Side-chain replacements in a minibinder against toxin HigB-2

Target, the bacterial toxin HigB-2: MIIVETPIFTKQLLSALSDEEYRQFQNMLLERPDAGKIIPGSGGLRKLRWAAEGRGKRGGLRVIYYWFTAKGTIILLFIYPKNMQDNLTPDQLKQLRMIVEEEYHE

Starting binder, 69 residues: SNHLDFLKTIPLKNPSGNSFLLHLYMDDDGLFRIVIDSLKGGMRWISSDPAKTEEEAVRMANETIKDLQ

Predicted complex (target, then binder):
Amino acid sequence: MIIVETPIFTKQLLSALSDEEYRQFQNMLLERPDAGKIIPGSGGLRKLRWAAEGRGKRGGLRVIYYWFTAKGTIILLFIYPKNMQDNLTPDQLKQLRMIVEEEYHE
Amino acid sequence: SNHLDFLKTIPLKNPSGNSFLLHLYMDDDGLFRIVIDSLKGGMRWISSDPAKTEEEAVRMANETIKDLQ
């Protein structure tokens, strides 16, 4: 399995999780790549609600990703705290789909 | 058992001429782990699969980047 970080995700990650917490997240997602719910109308983008071990309810994060089952690849697109945003905007969805389409060629 | 010790960074180039950095780590089981940075575009690839040798790790990294733009 390959995990891909976009530059935006890597920047957001620095303020969201410690290295140890990120490894917890990676291990969970590698075991359950379908853990995130498909965002309707997004072309297969997934939204996962997650919190690192030892964080309370206020430590919850949202992760936006795409899972290429045929290629064994997970693209990590966004990570942000749950209180920052409920849903992605149409413009954000369009930008994220463009990133996925550039990595995925039929 | 998820502890990673950094070993070295190896510059790589794929058949398309794009440049990458392979970062090698050693895990607690004595196996190699790889992280690849693109020099263009800022993308990062992380393999969940370990390698038994540095040579195997380099082969895995080259296969990962082979068709990338």

The site centers on the target's N-terminal strand. The binder's fourth strand runs alongside it, with binder R44, I46 and the loop residue S48 making backbone hydrogen bonds to target E5, I3 and M1, respectively. Binder N2 reaches R23 on a target helix. All structures and binding effects here are computed predictions, not measurements. Replacements are always in the binder, and each variant is made from the running best.

1. Binder W45, in the fourth strand, rests against target I2 and V4. What does W45→D do? Result: It is expected to hurt greatly. The variant cannot be placed reliably on the target. A small, charged aspartate is probably a poor substitute for a broad ring covering two hydrophobic side chains.

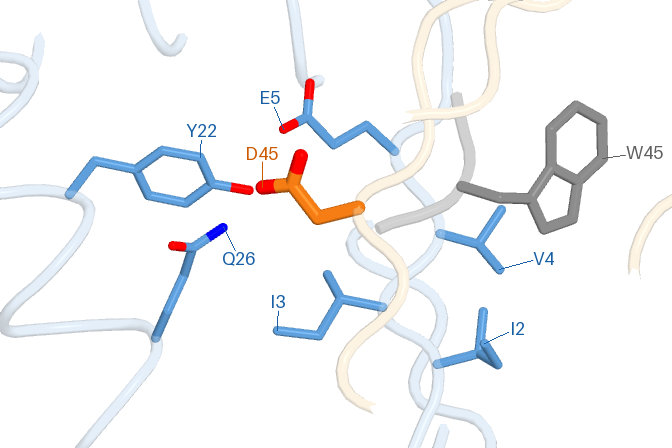
W45→D laid onto the earlier design's pose, with the old side chain gray, the new one orange and target residues, including I2 and V4, blue. Throughout, dashed lines are the polar contacts of just the one model drawn; some don't hold up in repeat predictions, and the text doesn't count them.

2. Binder S47, in the same strand, only grazes target M1 and I2. How does S47→L compare? Result: It is far superior by the score and becomes the running best. Leucine packs against target I2, likely burying nonpolar surface that serine is too small to cover.

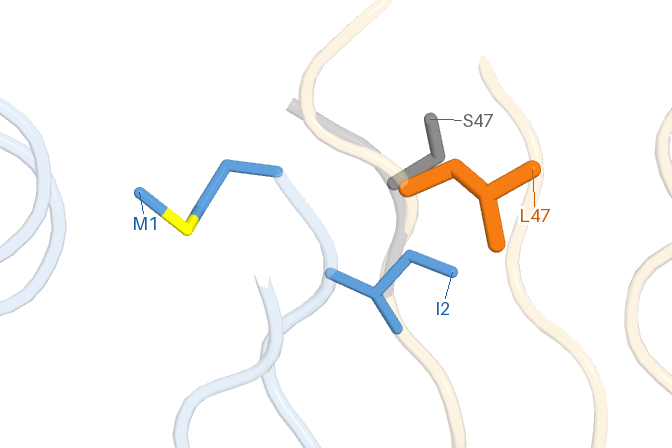
S47→L beside target M1 and I2.

3. Binder M43 is a strand residue that lies against target T6 and E103. What follows from M43→A? Result: The replacement is expected to hurt. Alanine only brushes target V4, E5, P7 and Y104. Binder N2 regains a backbone hydrogen bond to target R23, but the loss of methionine's packing seems to outweigh it.

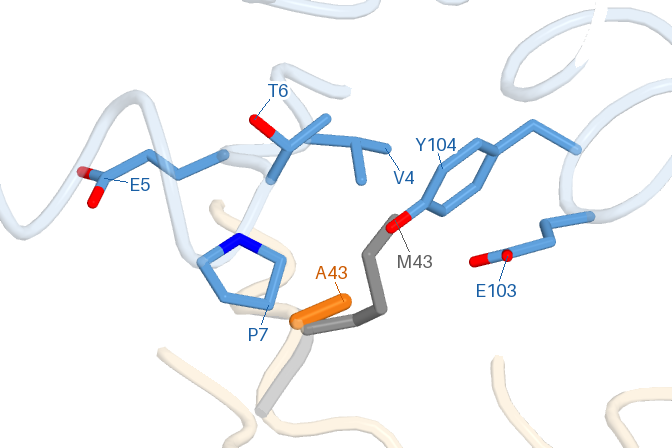
M43→A with target T6, P7 and E103.

4. Binder D49, in the loop after the strand, has marginal contact with target M1. Does D49→H matter? Result: The variant is about level by the score and is not kept. Histidine's contact with target M1 is just as faint, suggesting that its ring finds little to cover.

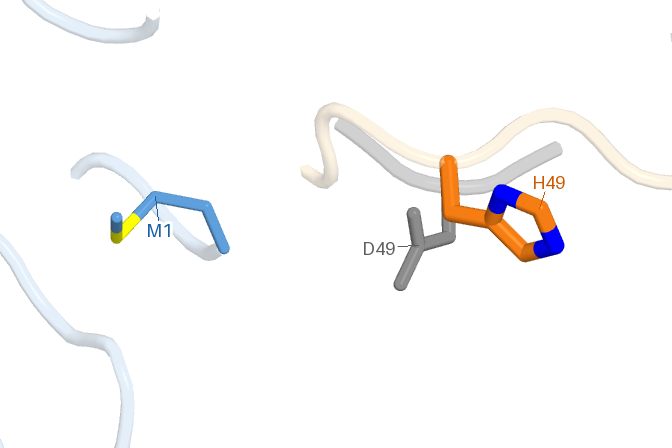
D49→H near target M1.

5. Binder N2, in the N-terminal loop, lightly touches target R23 and N27, while binder I46 packs against target I3 and E5. What about N2→D + I46→L? Result: The pair is inferior by the score. Aspartate skims target R23, and leucine keeps isoleucine's backbone bond and packing partners. These contacts do not explain the decline, and this variant cannot separate the two replacements.

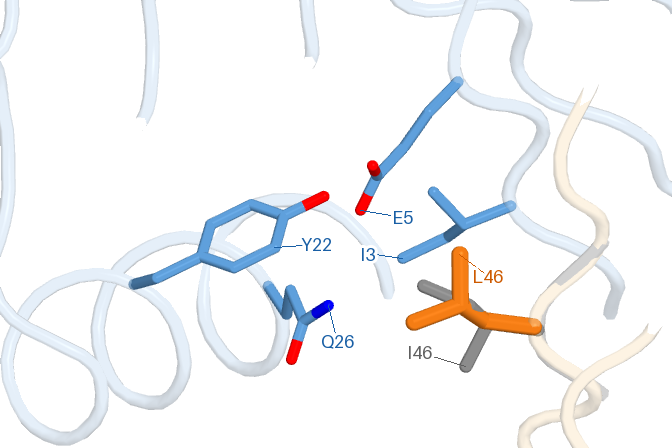
I46→L among target I3, E5, Y22 and Q26.

6. Binder D49 sits at the fringe of target M1. How does D49→S fare? Result: It is expected to make little difference, and aspartate stays. Serine has no lasting contact with the target, so the original contact probably contributes little.

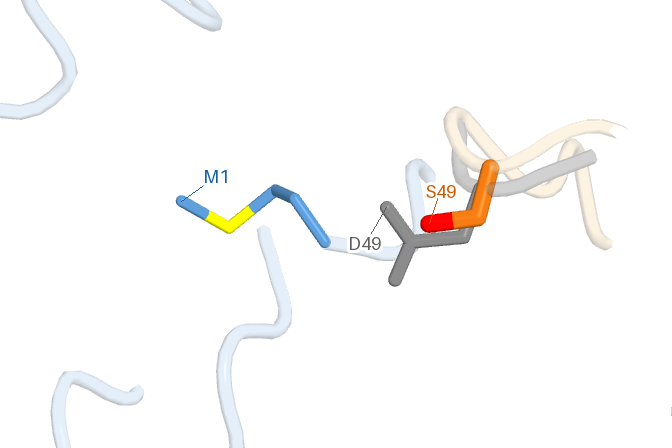
D49→S near target M1.

7. Binder S1, at the chain's tip, has no stable target contact, while binder R44 both pairs with and leans on target E5. What does S1→K + R44→H do? Result: Together they are expected to hurt badly. Lysine grazes target R23, and histidine keeps the backbone bond while packing against target E5 and T10. Losing arginine's positive charge beside the glutamate is a plausible cause, though neither replacement is isolated.

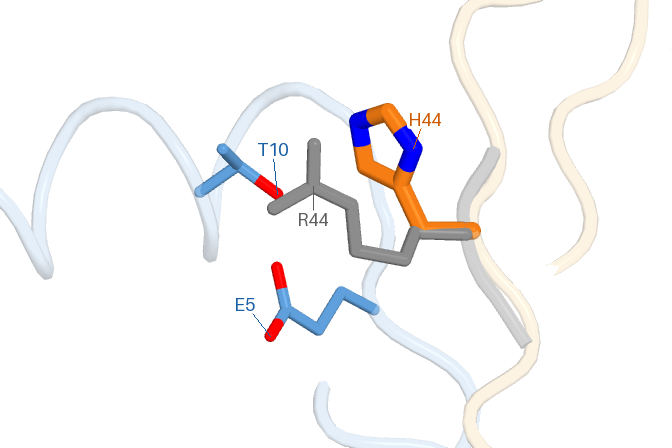
R44→H with target E5 and T10.

8. Binder I46 bonds to the backbone of target I3 and nestles against target I3 and E5. How does I46→Y compare? Result: By the score, it is inferior. Tyrosine retains the backbone bond, adds a hydrogen bond to target E5 and packs against target E5 and Y22, but no longer against I3. The larger ring may fit this spot less well despite its extra bond.

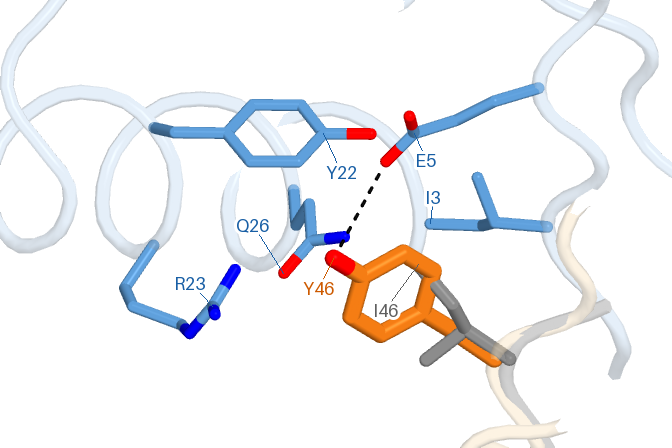
I46→Y among target I3, E5 and Y22.

9. Binder D49 scarcely meets target M1. What comes of reversing its charge with D49→K? Result: The score is essentially unchanged, and the running best stands. Lysine makes no persistent target contact, which suggests that charge matters little at this loop position.

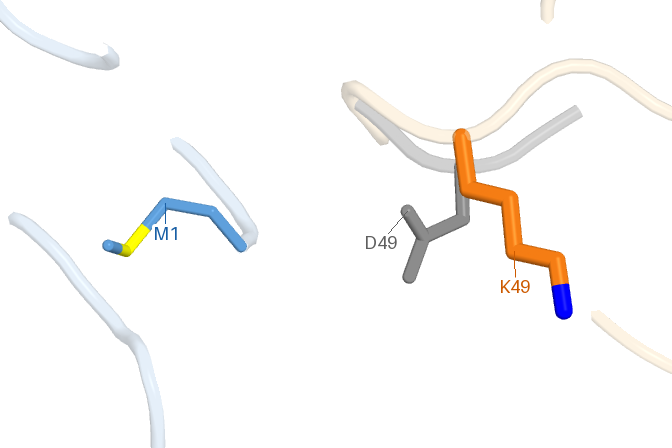
D49→K near target M1.

10. Binder R44 lies against target E5, and T64, in the binder's helix, just reaches target I2. What about R44→H + T64→Y? Result: This variant is far inferior by the score. No dependable bound arrangement emerges, so its contacts are unknown. Both variants containing R44→H fare very poorly, which casts suspicion on histidine, although the bulky tyrosine may also contribute.

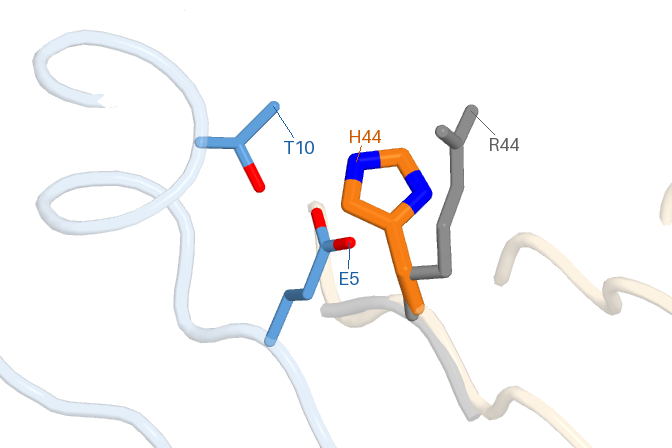
R44→H beside target E5 and T10.

11. In the loops flanking the strand, binder G41 grazes target P7, while binder S48 hydrogen-bonds to target M1 and packs against target M1 and L30. What does G41→T + S48→A do? Result: The pair is expected to help, and both join L47 in the running best. Threonine still only grazes target P7. Alanine loses serine's side-chain hydrogen bond but keeps the backbone bond and the packing, and binder N2 regains its backbone bond to target R23. A methyl group may suit the nonpolar target M1 and L30 better, but neither replacement can be credited alone.

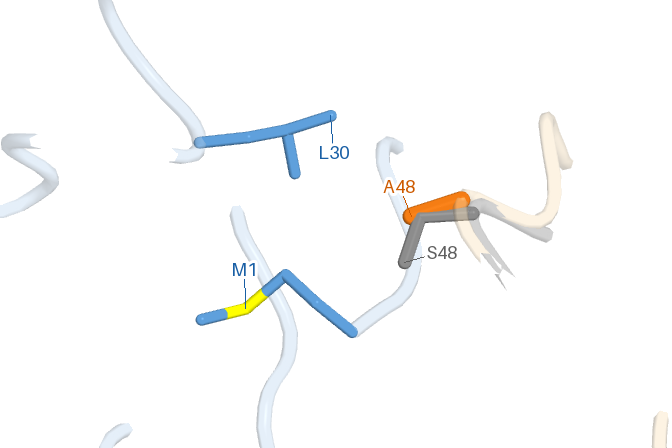
S48→A with target M1 and L30.

12. Binder N2 now bonds through its backbone to target R23. How does N2→E fare? Result: It is expected neither to help nor to hurt, and is not carried forward. Glutamate keeps the same bond, and its negative charge apparently gains little from the nearby arginine.

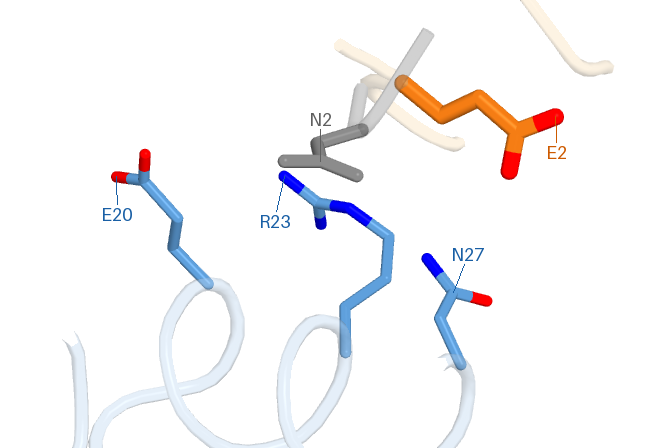
N2→E near target E20, R23 and N27.

13. Binder I46 now packs against target I3, E5 and Y22. What follows from I46→M? Result: Methionine is inferior by the score. It preserves the backbone bond and the packing with target I3 and E5, but loses target Y22. Taken with the leucine and tyrosine variants, this suggests a preference for isoleucine's compact, beta-branched shape, which generally suits strands.

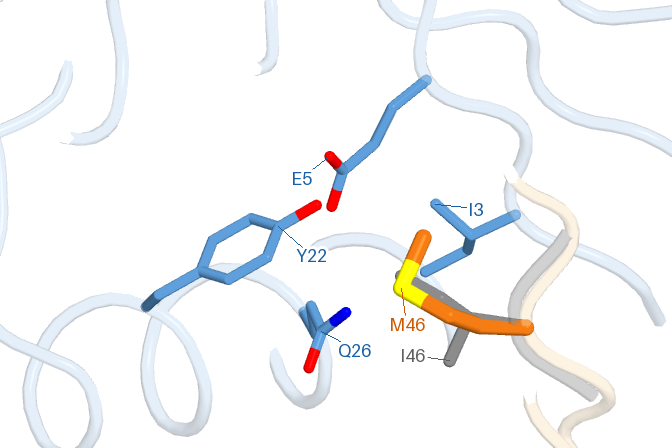
I46→M among target I3, E5 and Y22.

14. Binder N2 has its backbone bond to target R23. What does N2→D do alone? Result: The score hardly moves, so asparagine remains. Aspartate trades that bond for one to target N27, perhaps an even exchange. This points to I46→L as the likelier liability in variant 5, though the running best has since changed.

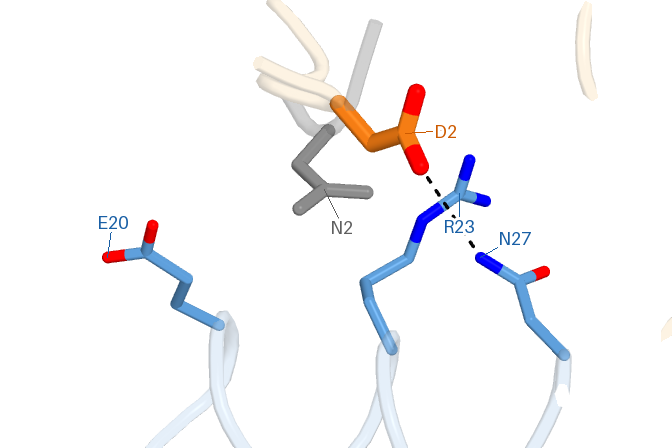
N2→D near target E20, R23 and N27.

15. Binder R44 meets target E5 with both backbone and side chain. How does R44→S compare? Result: Serine is expected to hurt. The backbone bond survives, but the packing against target E5 disappears. Arginine's length and positive charge probably both count beside this glutamate.

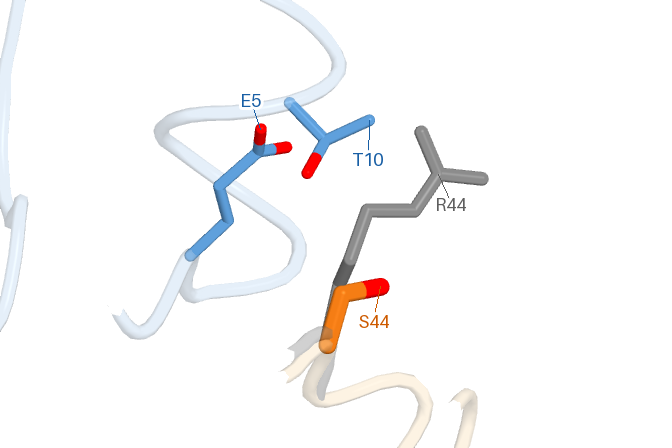
R44→S with target E5 and T10.

16. Binder L47 sits against target I2. What about L47→K? Result: The variant is inferior by the score. Lysine still packs against target I2, so the contacts alone give no explanation. A charged, flexible chain presumably covers this hydrophobic residue less well, consistent with leucine's advantage over polar serine.

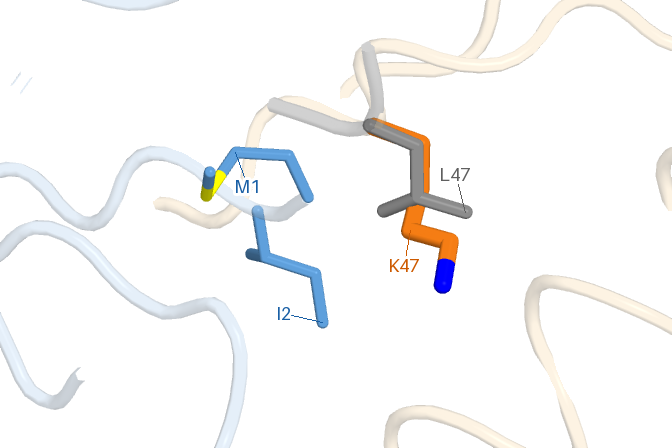
L47→K beside target M1 and I2.

17. Binder T41, in the loop, brushes target P7, and binder G42, at the strand's start, brushes target E5 and P7. What does T41→F + G42→I do? Result: The combination is expected to hurt severely. Phenylalanine makes only slight contact with target P7. Isoleucine packs against that proline, while binder M43 loses its packing with target T6. The added bulk may shift this end of the strand, though either replacement could be responsible.

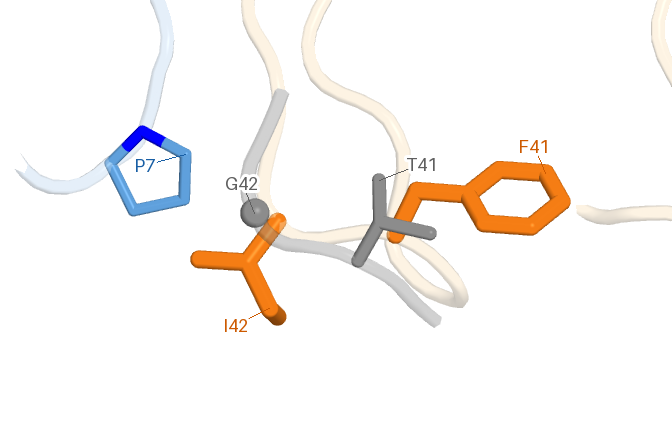
T41→F + G42→I near target P7.

The overall best is variant 11, which carries G41→T + S47→L + S48→A and is far superior to the start by the score. Its interface is predicted with confidence.

Final binder: SNHLDFLKTIPLKNPSGNSFLLHLYMDDDGLFRIVIDSLKTGMRWILADPAKTEEEAVRMANETIKDLQ

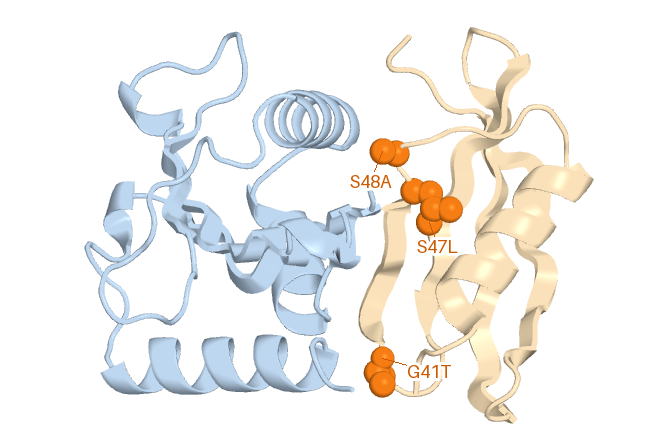
The final complex, with the target pale blue, the binder pale orange and the side chains that differ from the start as orange spheres.

The predictions favor a binder strand that pairs with the target's N-terminal strand, through backbone bonds from binder positions 44, 46 and 48 to target E5, I3 and M1. Along it, they favor a long nonpolar methionine at 43 against target T6 and P7, arginine at 44 beside target E5, and tryptophan at 45 over target I2 and V4. Isoleucine is preferred at 46 against target I3, E5 and Y22, and hydrophobic leucine at 47 against target I2. Alanine at 48, next to target M1 and L30, is favored in combination with threonine at 41.

Binder N2 and L4 add contacts with target R23, although position 2, like 49, tolerates the single replacements tried. The predictions argue against shortening binder 43 or 44, placing charge at 45 or 47, or reshaping 46. On the evidence of paired replacements only, they also disfavor histidine at 44 and added bulk at 41 and 42.